Nanobody side chains at a mixed helix and loop surface of FliT

A binder for this site on FliT, a flagellar protein from Gammaproteobacteria, has to reconcile different kinds of chemistry. The helices present nonpolar side chains among acidic and basic ones, while an adjoining loop exposes polar backbone. Covering such a surface displaces water, and any polar group that becomes buried needs a new partner.

Target sequence: MADTRHQLLDEALALTERMARLGDGDDWQAVIELEPQRRQLLQRAFATQLPVDEIMAERVRTILDLDKHLMALTVAARDRIAGDISRSSKGRAAANAYRAAGA

Starting nanobody sequence: EVQLVESGGGVVQPGGSLRLSCAASGFTFSSYFGYWYRQAAGIERELIASISTEGGTYYVDSVKGRFTISRDNSENTMYLQMNSLRAEDTGLYYCAAYNIFGYFLYSYWGQGTLVTVSS

Backbone model:
Amino acid sequence: MADTRHQLLDEALALTERMARLGDGDDWQAVIELEPQRRQLLQRAFATQLPVDEIMAERVRTILDLDKHLMALTVAARDRIAGDISRSSKGRAAANAYRAAGA
Amino acid sequence: EVQLVESGGGVVQPGGSLRLSCAASGFTFSSYFGYWYRQAAGIERELIASISTEGGTYYVDSVKGRFTISRDNSENTMYLQMNSLRAEDTGLYYCAAYNIFGYFLYSYWGQGTLVTVSS
Repeated sequence: MADTRHQLLDEALALTERMARLGDGDDWQAVIELEPQRRQLLQRAFATQLPVDEIMAERVRTILDLDKHLMALTVAARDRIAGDISRSSKGRAAANAYRAAGA
Repeated sequence: EVQLVESGGGVVQPGGSLRLSCAASGFTFSSYFGYWYRQAAGIERELIASISTEGGTYYVDSVKGRFTISRDNSENTMYLQMNSLRAEDTGLYYCAAYNIFGYFLYSYWGQGTLVTVSS
């Protein structure tokens, strides 16, 4: 059980690292497409009633730090993607979601 | 507004006890895992205890047997009972919750409560 949860969090971390690299390259469509996969991994890792150990907590904090970086990238990219927002509702939703959560 | 507020810190002699509280507002704390961290000067924040939504507990070795994490869902509050305190327990104590299951990922942190263990 603990080993499976660690593996799931390692996979979620790897997805988050990919999302951060894609966000650095302004590929927001790809970021949005990966988010459901990451969410499923996180939900599975915490599906049991077992408490979070030190390893899992560190993985989660790293994921949160990277996601905070992604959030900052969405704010910085807002004007650059304004013309494309009408053509990509998913990119607009992600940017708005991160802004609303920060308010 | 989402908030976590720690209280109960203070100055205590080695061997003494303190009870920390973490009061949540703006969200239902019972839906989240709860975490206590501490930070000594010049050191990164370290996890010391966690509690699951169903009450399962985890402790790091350095506090196991001395500290007890608990929660009262009717009061939207988490606790850390600290017994047999040692000088190395001195630091800022933070409670946390992580919102990682939805579309948005957030960490909620309190501002910290200072515990000083000195002879």

Every structure described here, and every gain or loss, was estimated by computation and not measured. Residues were numbered sequentially along each chain, without an antibody scheme. Each variant was made from and compared with the reference, the best design up to that point, which was initially the starting nanobody.

The first variant, F33N + Y98E, was a much poorer predicted binder. In the reference, Phe33 of CDR1 lay against target Phe46 and Val52, and Tyr98 of CDR3 covered target Val60, Arg61 and Leu64. The variant could not be placed reliably, but exchanging two rings for smaller polar groups probably sacrificed nonpolar packing.

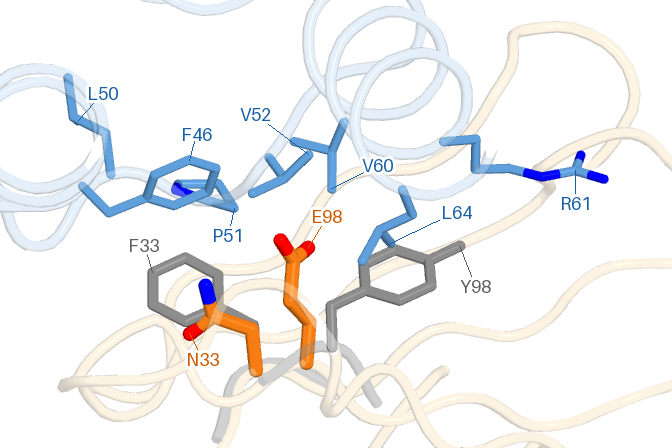
F33N + Y98E laid onto the reference pose near target Phe46, Val52, Arg61 and Leu64, with old side chains gray, new ones orange and target residues blue. These views use one predicted model apiece and draw its polar contacts as dashes; some don't hold up in repeat predictions, and the text doesn't count them.

Y58K + Y98L was expected to reduce affinity greatly. Tyr58 of CDR2 had extended along the target from Pro51 to Glu54, and no dependable model showed what lysine did instead. Leucine kept binder position 98 nonpolar, so either that property was insufficient or the loss of Tyr58 was costly in itself.

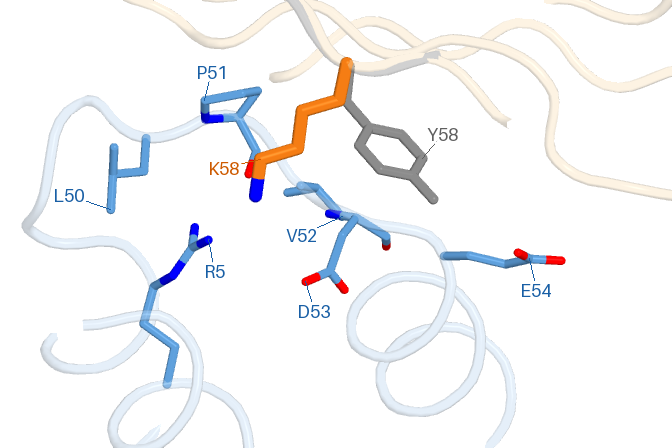
Y58K superimposed on the reference pose beside target Pro51, Val52, Asp53 and Glu54.

For F33I + Y58K, the predicted effect was strongly negative. Both original rings had touched target Val52. Although the new arrangement remained uncertain, a branched isoleucine and a flexible lysine may have been poor substitutes for flat surfaces against this loop.

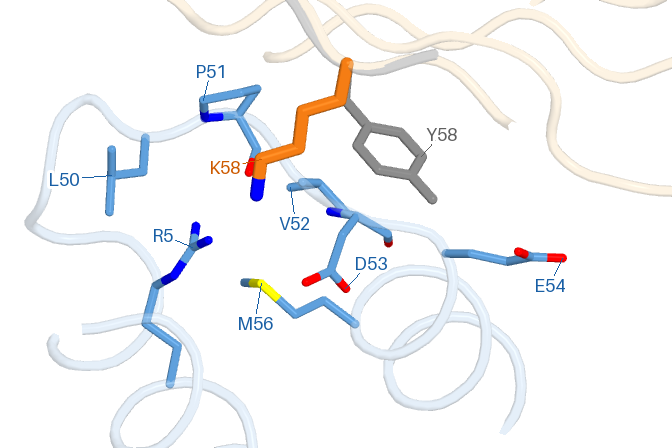
Y58K laid onto the reference pose, with target Leu50 through Glu54 and Met56.

T53P + E54Q, in CDR2, was expected to enhance affinity greatly. Binder Thr53 had lacked a steady partner, whereas proline rested against target Thr48. Binder Glu54 had hydrogen-bonded to target Gln49; glutamine still touched that residue but now packed against and bonded to Thr48, including a link between the two backbones. Proline restricts backbone rotation and may have shaped CDR2 for this pairing, although neither replacement was tested alone. This variant became the reference.

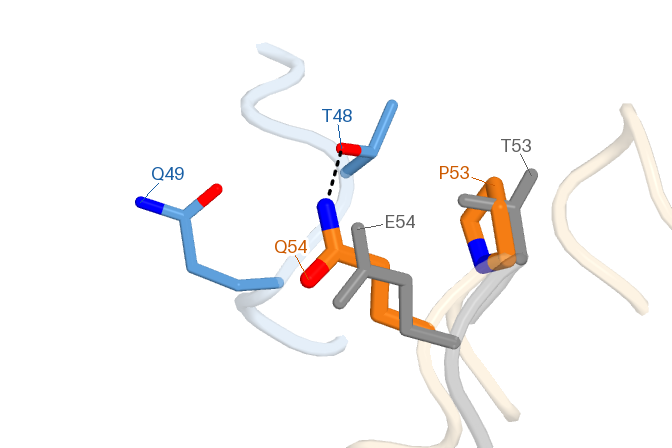
T53P + E54Q beside target Thr48 and Gln49.

Q54E + F104Y gave a far poorer predicted binder. In the new reference, Phe104 of CDR3 contacted target Met71 and Gly102. The variant restored a negative charge near target Thr48 and added a hydroxyl to the ring. Either could have been costly to bury, but no trustworthy pose distinguished the two explanations.

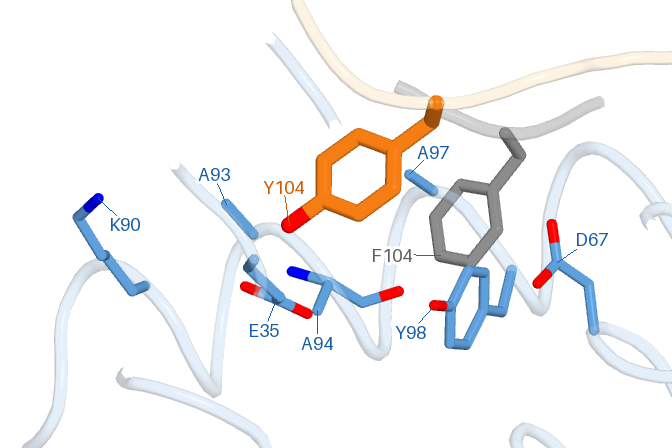
F104Y with target Glu35, Asp67, Ala97 and Tyr98.

The predicted effect of S50A + F104G was large and negative. Ser50 of CDR2 had hydrogen-bonded to the backbone of target Val52, which the methyl group of alanine cannot do. Glycine removed the ring that had met target Met71 and probably loosened CDR3. The resulting complex was too uncertain to interpret.

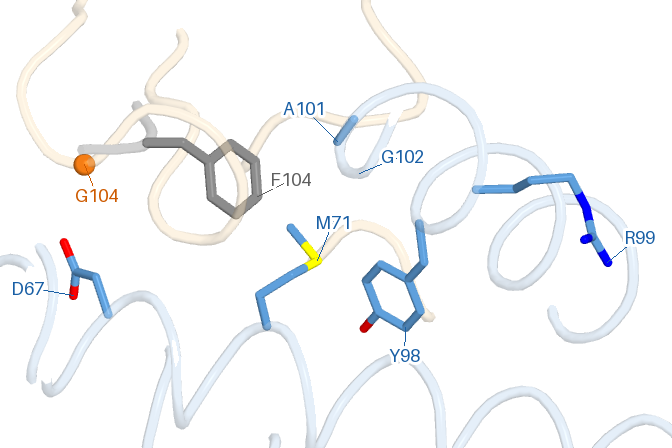
F104G with target Met71, Arg99, Ala101 and Gly102.

Q54E + Y103R was a better predicted binder. Tyr103 of CDR3 had simply leaned against target Glu35. Arginine formed a salt bridge with it and also reached target Tyr98 and Ala101, while binder Phe104 gained contact with target Arg99. These additions apparently outweighed the nearby like charge of target Arg39. Binder Glu54 kept the contacts that glutamine had made, suggesting that pairing with target Thr48 did not require the amide and that F104Y had been the likelier liability earlier. This variant, with Pro53, Glu54 and Arg103, became the reference.

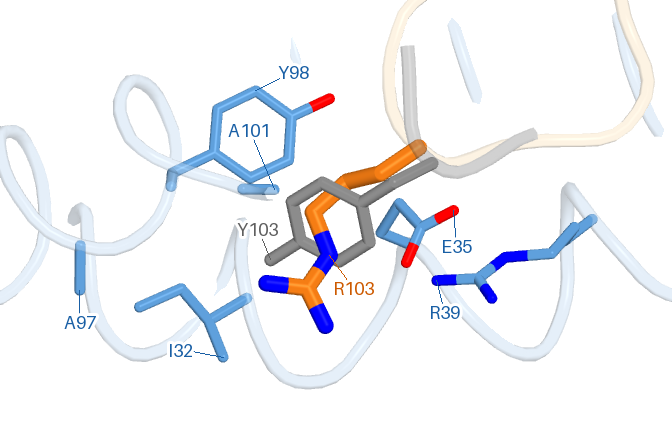
Y103R among target Glu35, Arg39, Tyr98 and Ala101.

P53T + F101W was expected to reduce affinity sharply. Phe101 of CDR3 had nestled against target Leu42, Gln43 and Phe46; the larger tryptophan lost this packing and made only a backbone hydrogen bond to Gln43. Binder Thr53 no longer held contact with target Thr48, and binder Ser52 and Glu54 lost their bonds to it, with Ser52 turning to the backbone of target Gln49. This supported a shaping role for proline, though both sites may have contributed to the decline.

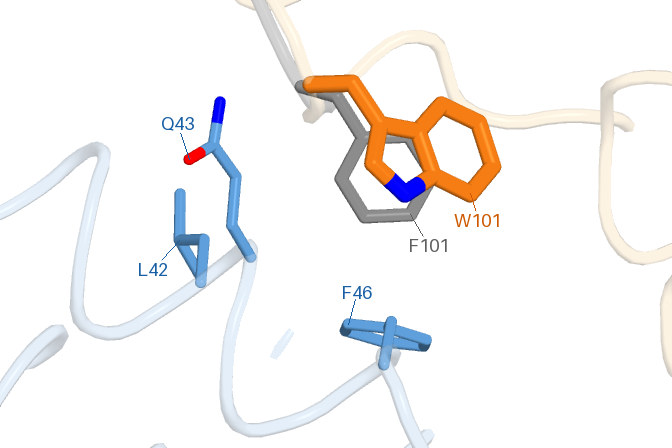
F101W beside target Leu42, Gln43 and Phe46.

With Y98L + F101A, the nanobody became a much poorer predicted binder. The two CDR3 rings had covered separate target patches, one around Val60 and Leu64 and the other around Leu42 and Phe46. No reliable pose emerged. Since both replacements were nonpolar, lost size and shape offered a plausible explanation.

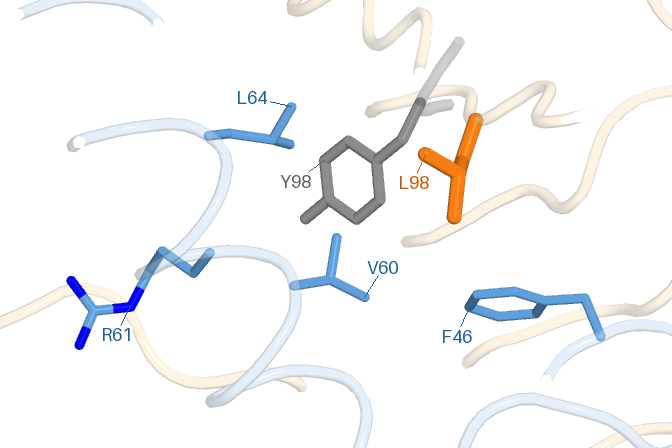
Y98L with target Phe46, Val60, Arg61 and Leu64.

I100F + F104E had a strongly negative predicted effect. Ile100 of CDR3 had fitted against target Phe46 and Val60, while binder Phe104 had met target Met71, Arg99, Ala101 and Gly102. A ring may have crowded the first site, and a carboxylate may have suited the second poorly despite the arginine there. The variant's own contacts could not be established.

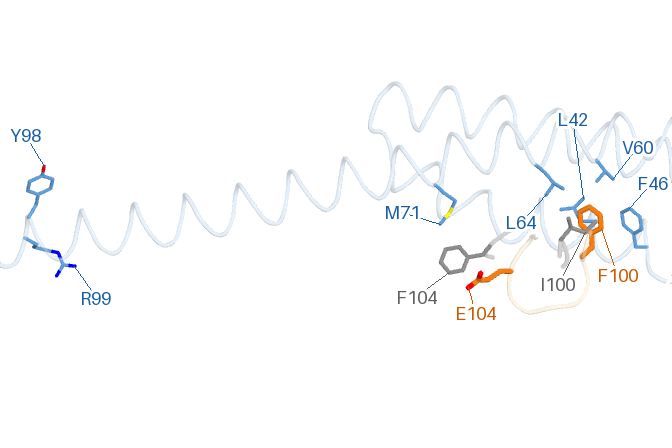
I100F + F104E with target Phe46, Val60, Met71 and Arg99.

Y58I + Y106F was expected to reduce affinity substantially. Binder Tyr106, in CDR3, had only grazed target Leu64, whereas binder Tyr58 had spanned target Pro51 through Glu54. Losing that broad contact seemed the likelier cause, in keeping with both Y58K variants, but there was no credible pose to confirm it.

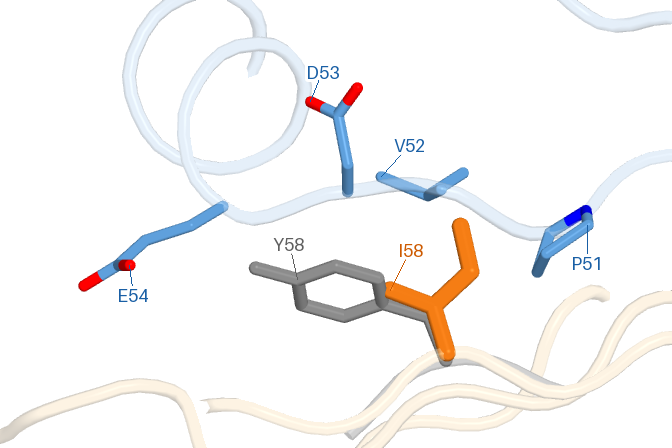
Y58I overlaid on the reference pose along target Pro51 through Glu54.

Y35A + F104L yielded a far poorer predicted binder. Tyr35 of CDR1 had touched target Val52, and alanine found no steady partner. Leucine kept only target Gly102 among the neighbours of binder Phe104. Elsewhere, binder Tyr37 lost target Arg61, and binder Ser52 and Pro53 lost target Thr48. New contacts with target Gln49 and Asp53 suggested a shifted interface that did not make up for the missing rings.

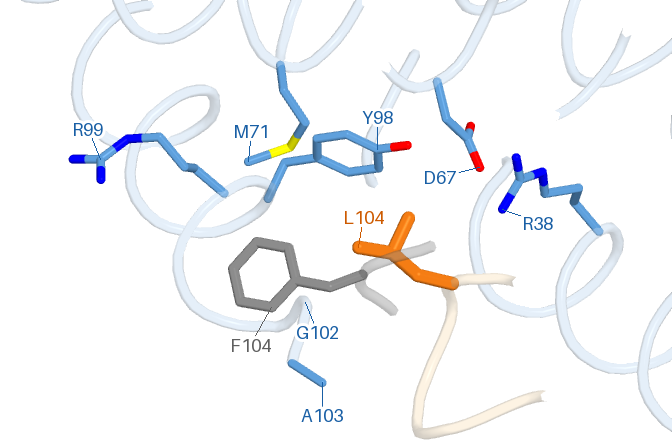
F104L with target Met71, Arg99 and Gly102.

For Y35N + R103S, the predicted effect was markedly negative. The replacements removed a ring from beside target Val52 and the charge that had paired with target Glu35. Short, neutral side chains presumably could not fill either role, although the model left their placement unresolved.

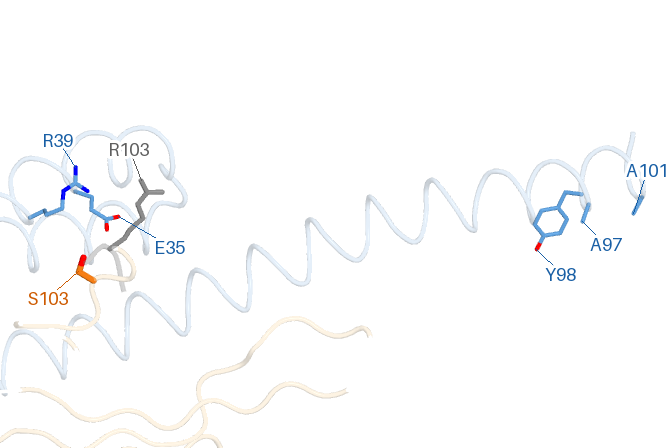
R103S with target Glu35, Arg39, Tyr98 and Ala101.

F101V + F104L was expected to reduce affinity greatly. Both positions stayed hydrophobic but lost the rings that had met target Phe46 and Met71, respectively. No bound arrangement was well supported; the outcome suggested that smaller aliphatic groups were inadequate at one or both sites.

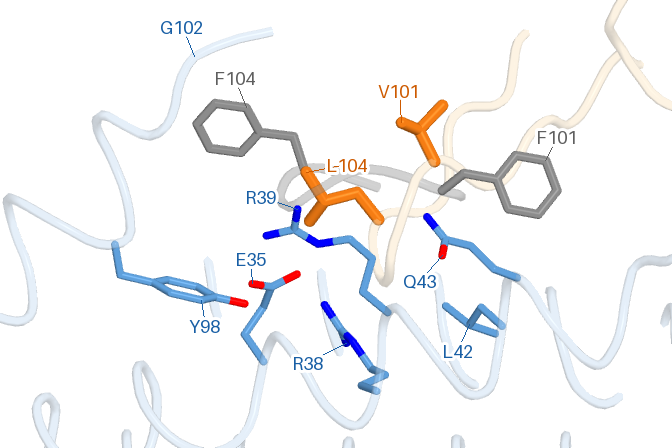
F101V + F104L laid onto the reference pose near target Leu42, Gln43, Tyr98 and Gly102.

R103G + F104W was a much poorer predicted binder. Glycine could not keep the salt bridge to target Glu35, and tryptophan may have been too bulky for the space beside target Met71. Without a dependable structure, these possibilities could not be separated.

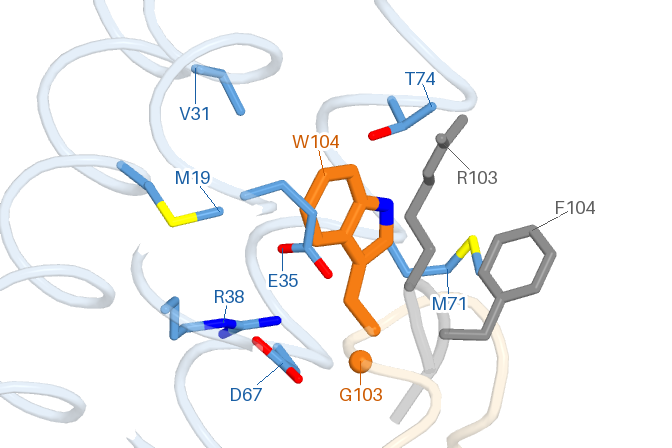
R103G + F104W with target Glu35, Arg38, Asp67 and Met71.

The CDR3 pair G102K + S107Y had a large negative predicted effect. Binder Gly102 had only brushed target Glu35 and Arg39, and binder Ser107 had scarcely reached target Leu64. These contacts did not explain the result, and the variant's pose was uncertain. Larger side chains may have disturbed the conformation of CDR3.

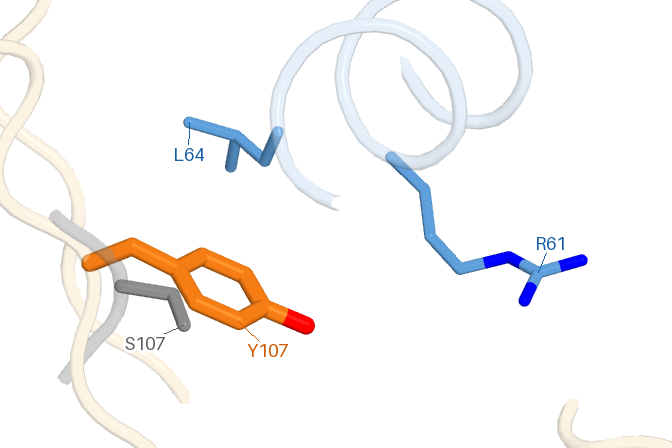
S107Y near target Arg61 and Leu64.

The best design overall was the one produced by Q54E + Y103R. It differed from the start only by T53P + Y103R, was a far better predicted binder, and had a confidently modelled interface.

Its sequence: EVQLVESGGGVVQPGGSLRLSCAASGFTFSSYFGYWYRQAAGIERELIASISPEGGTYYVDSVKGRFTISRDNSENTMYLQMNSLRAEDTGLYYCAAYNIFGRFLYSYWGQGTLVTVSS

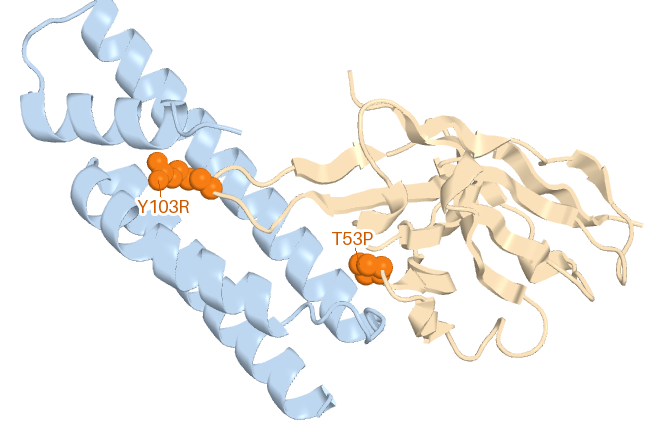
The whole final complex, with FliT pale blue, the nanobody pale orange and the side chains changed by T53P + Y103R as orange spheres.

Because replacements came in pairs, preferences at single positions remained inferences. Along the target loop, the predictions favored aromatic binder residues Phe33, Tyr35 and Tyr58 around target Val52, with binder Ser50 bonding to its backbone. They also favored proline at binder position 53, with Ser52 and either glutamate or glutamine at 54 bonding to target Thr48.

Against the helices, the predictions favored binder Tyr98 and Ile100 over target Val60 and its neighbours, phenylalanine at binder positions 101 and 104, and arginine at 103 opposite target Glu35. Binder Tyr37, Leu47, Leu105 and Trp109 added contacts but, like Ser52, were never varied. The changes to avoid were shrinking the interface rings or making them more polar, enlarging the side chains at 100, 101 or 104, removing the positive charge at 103, and adding bulk at 102 and 107 together.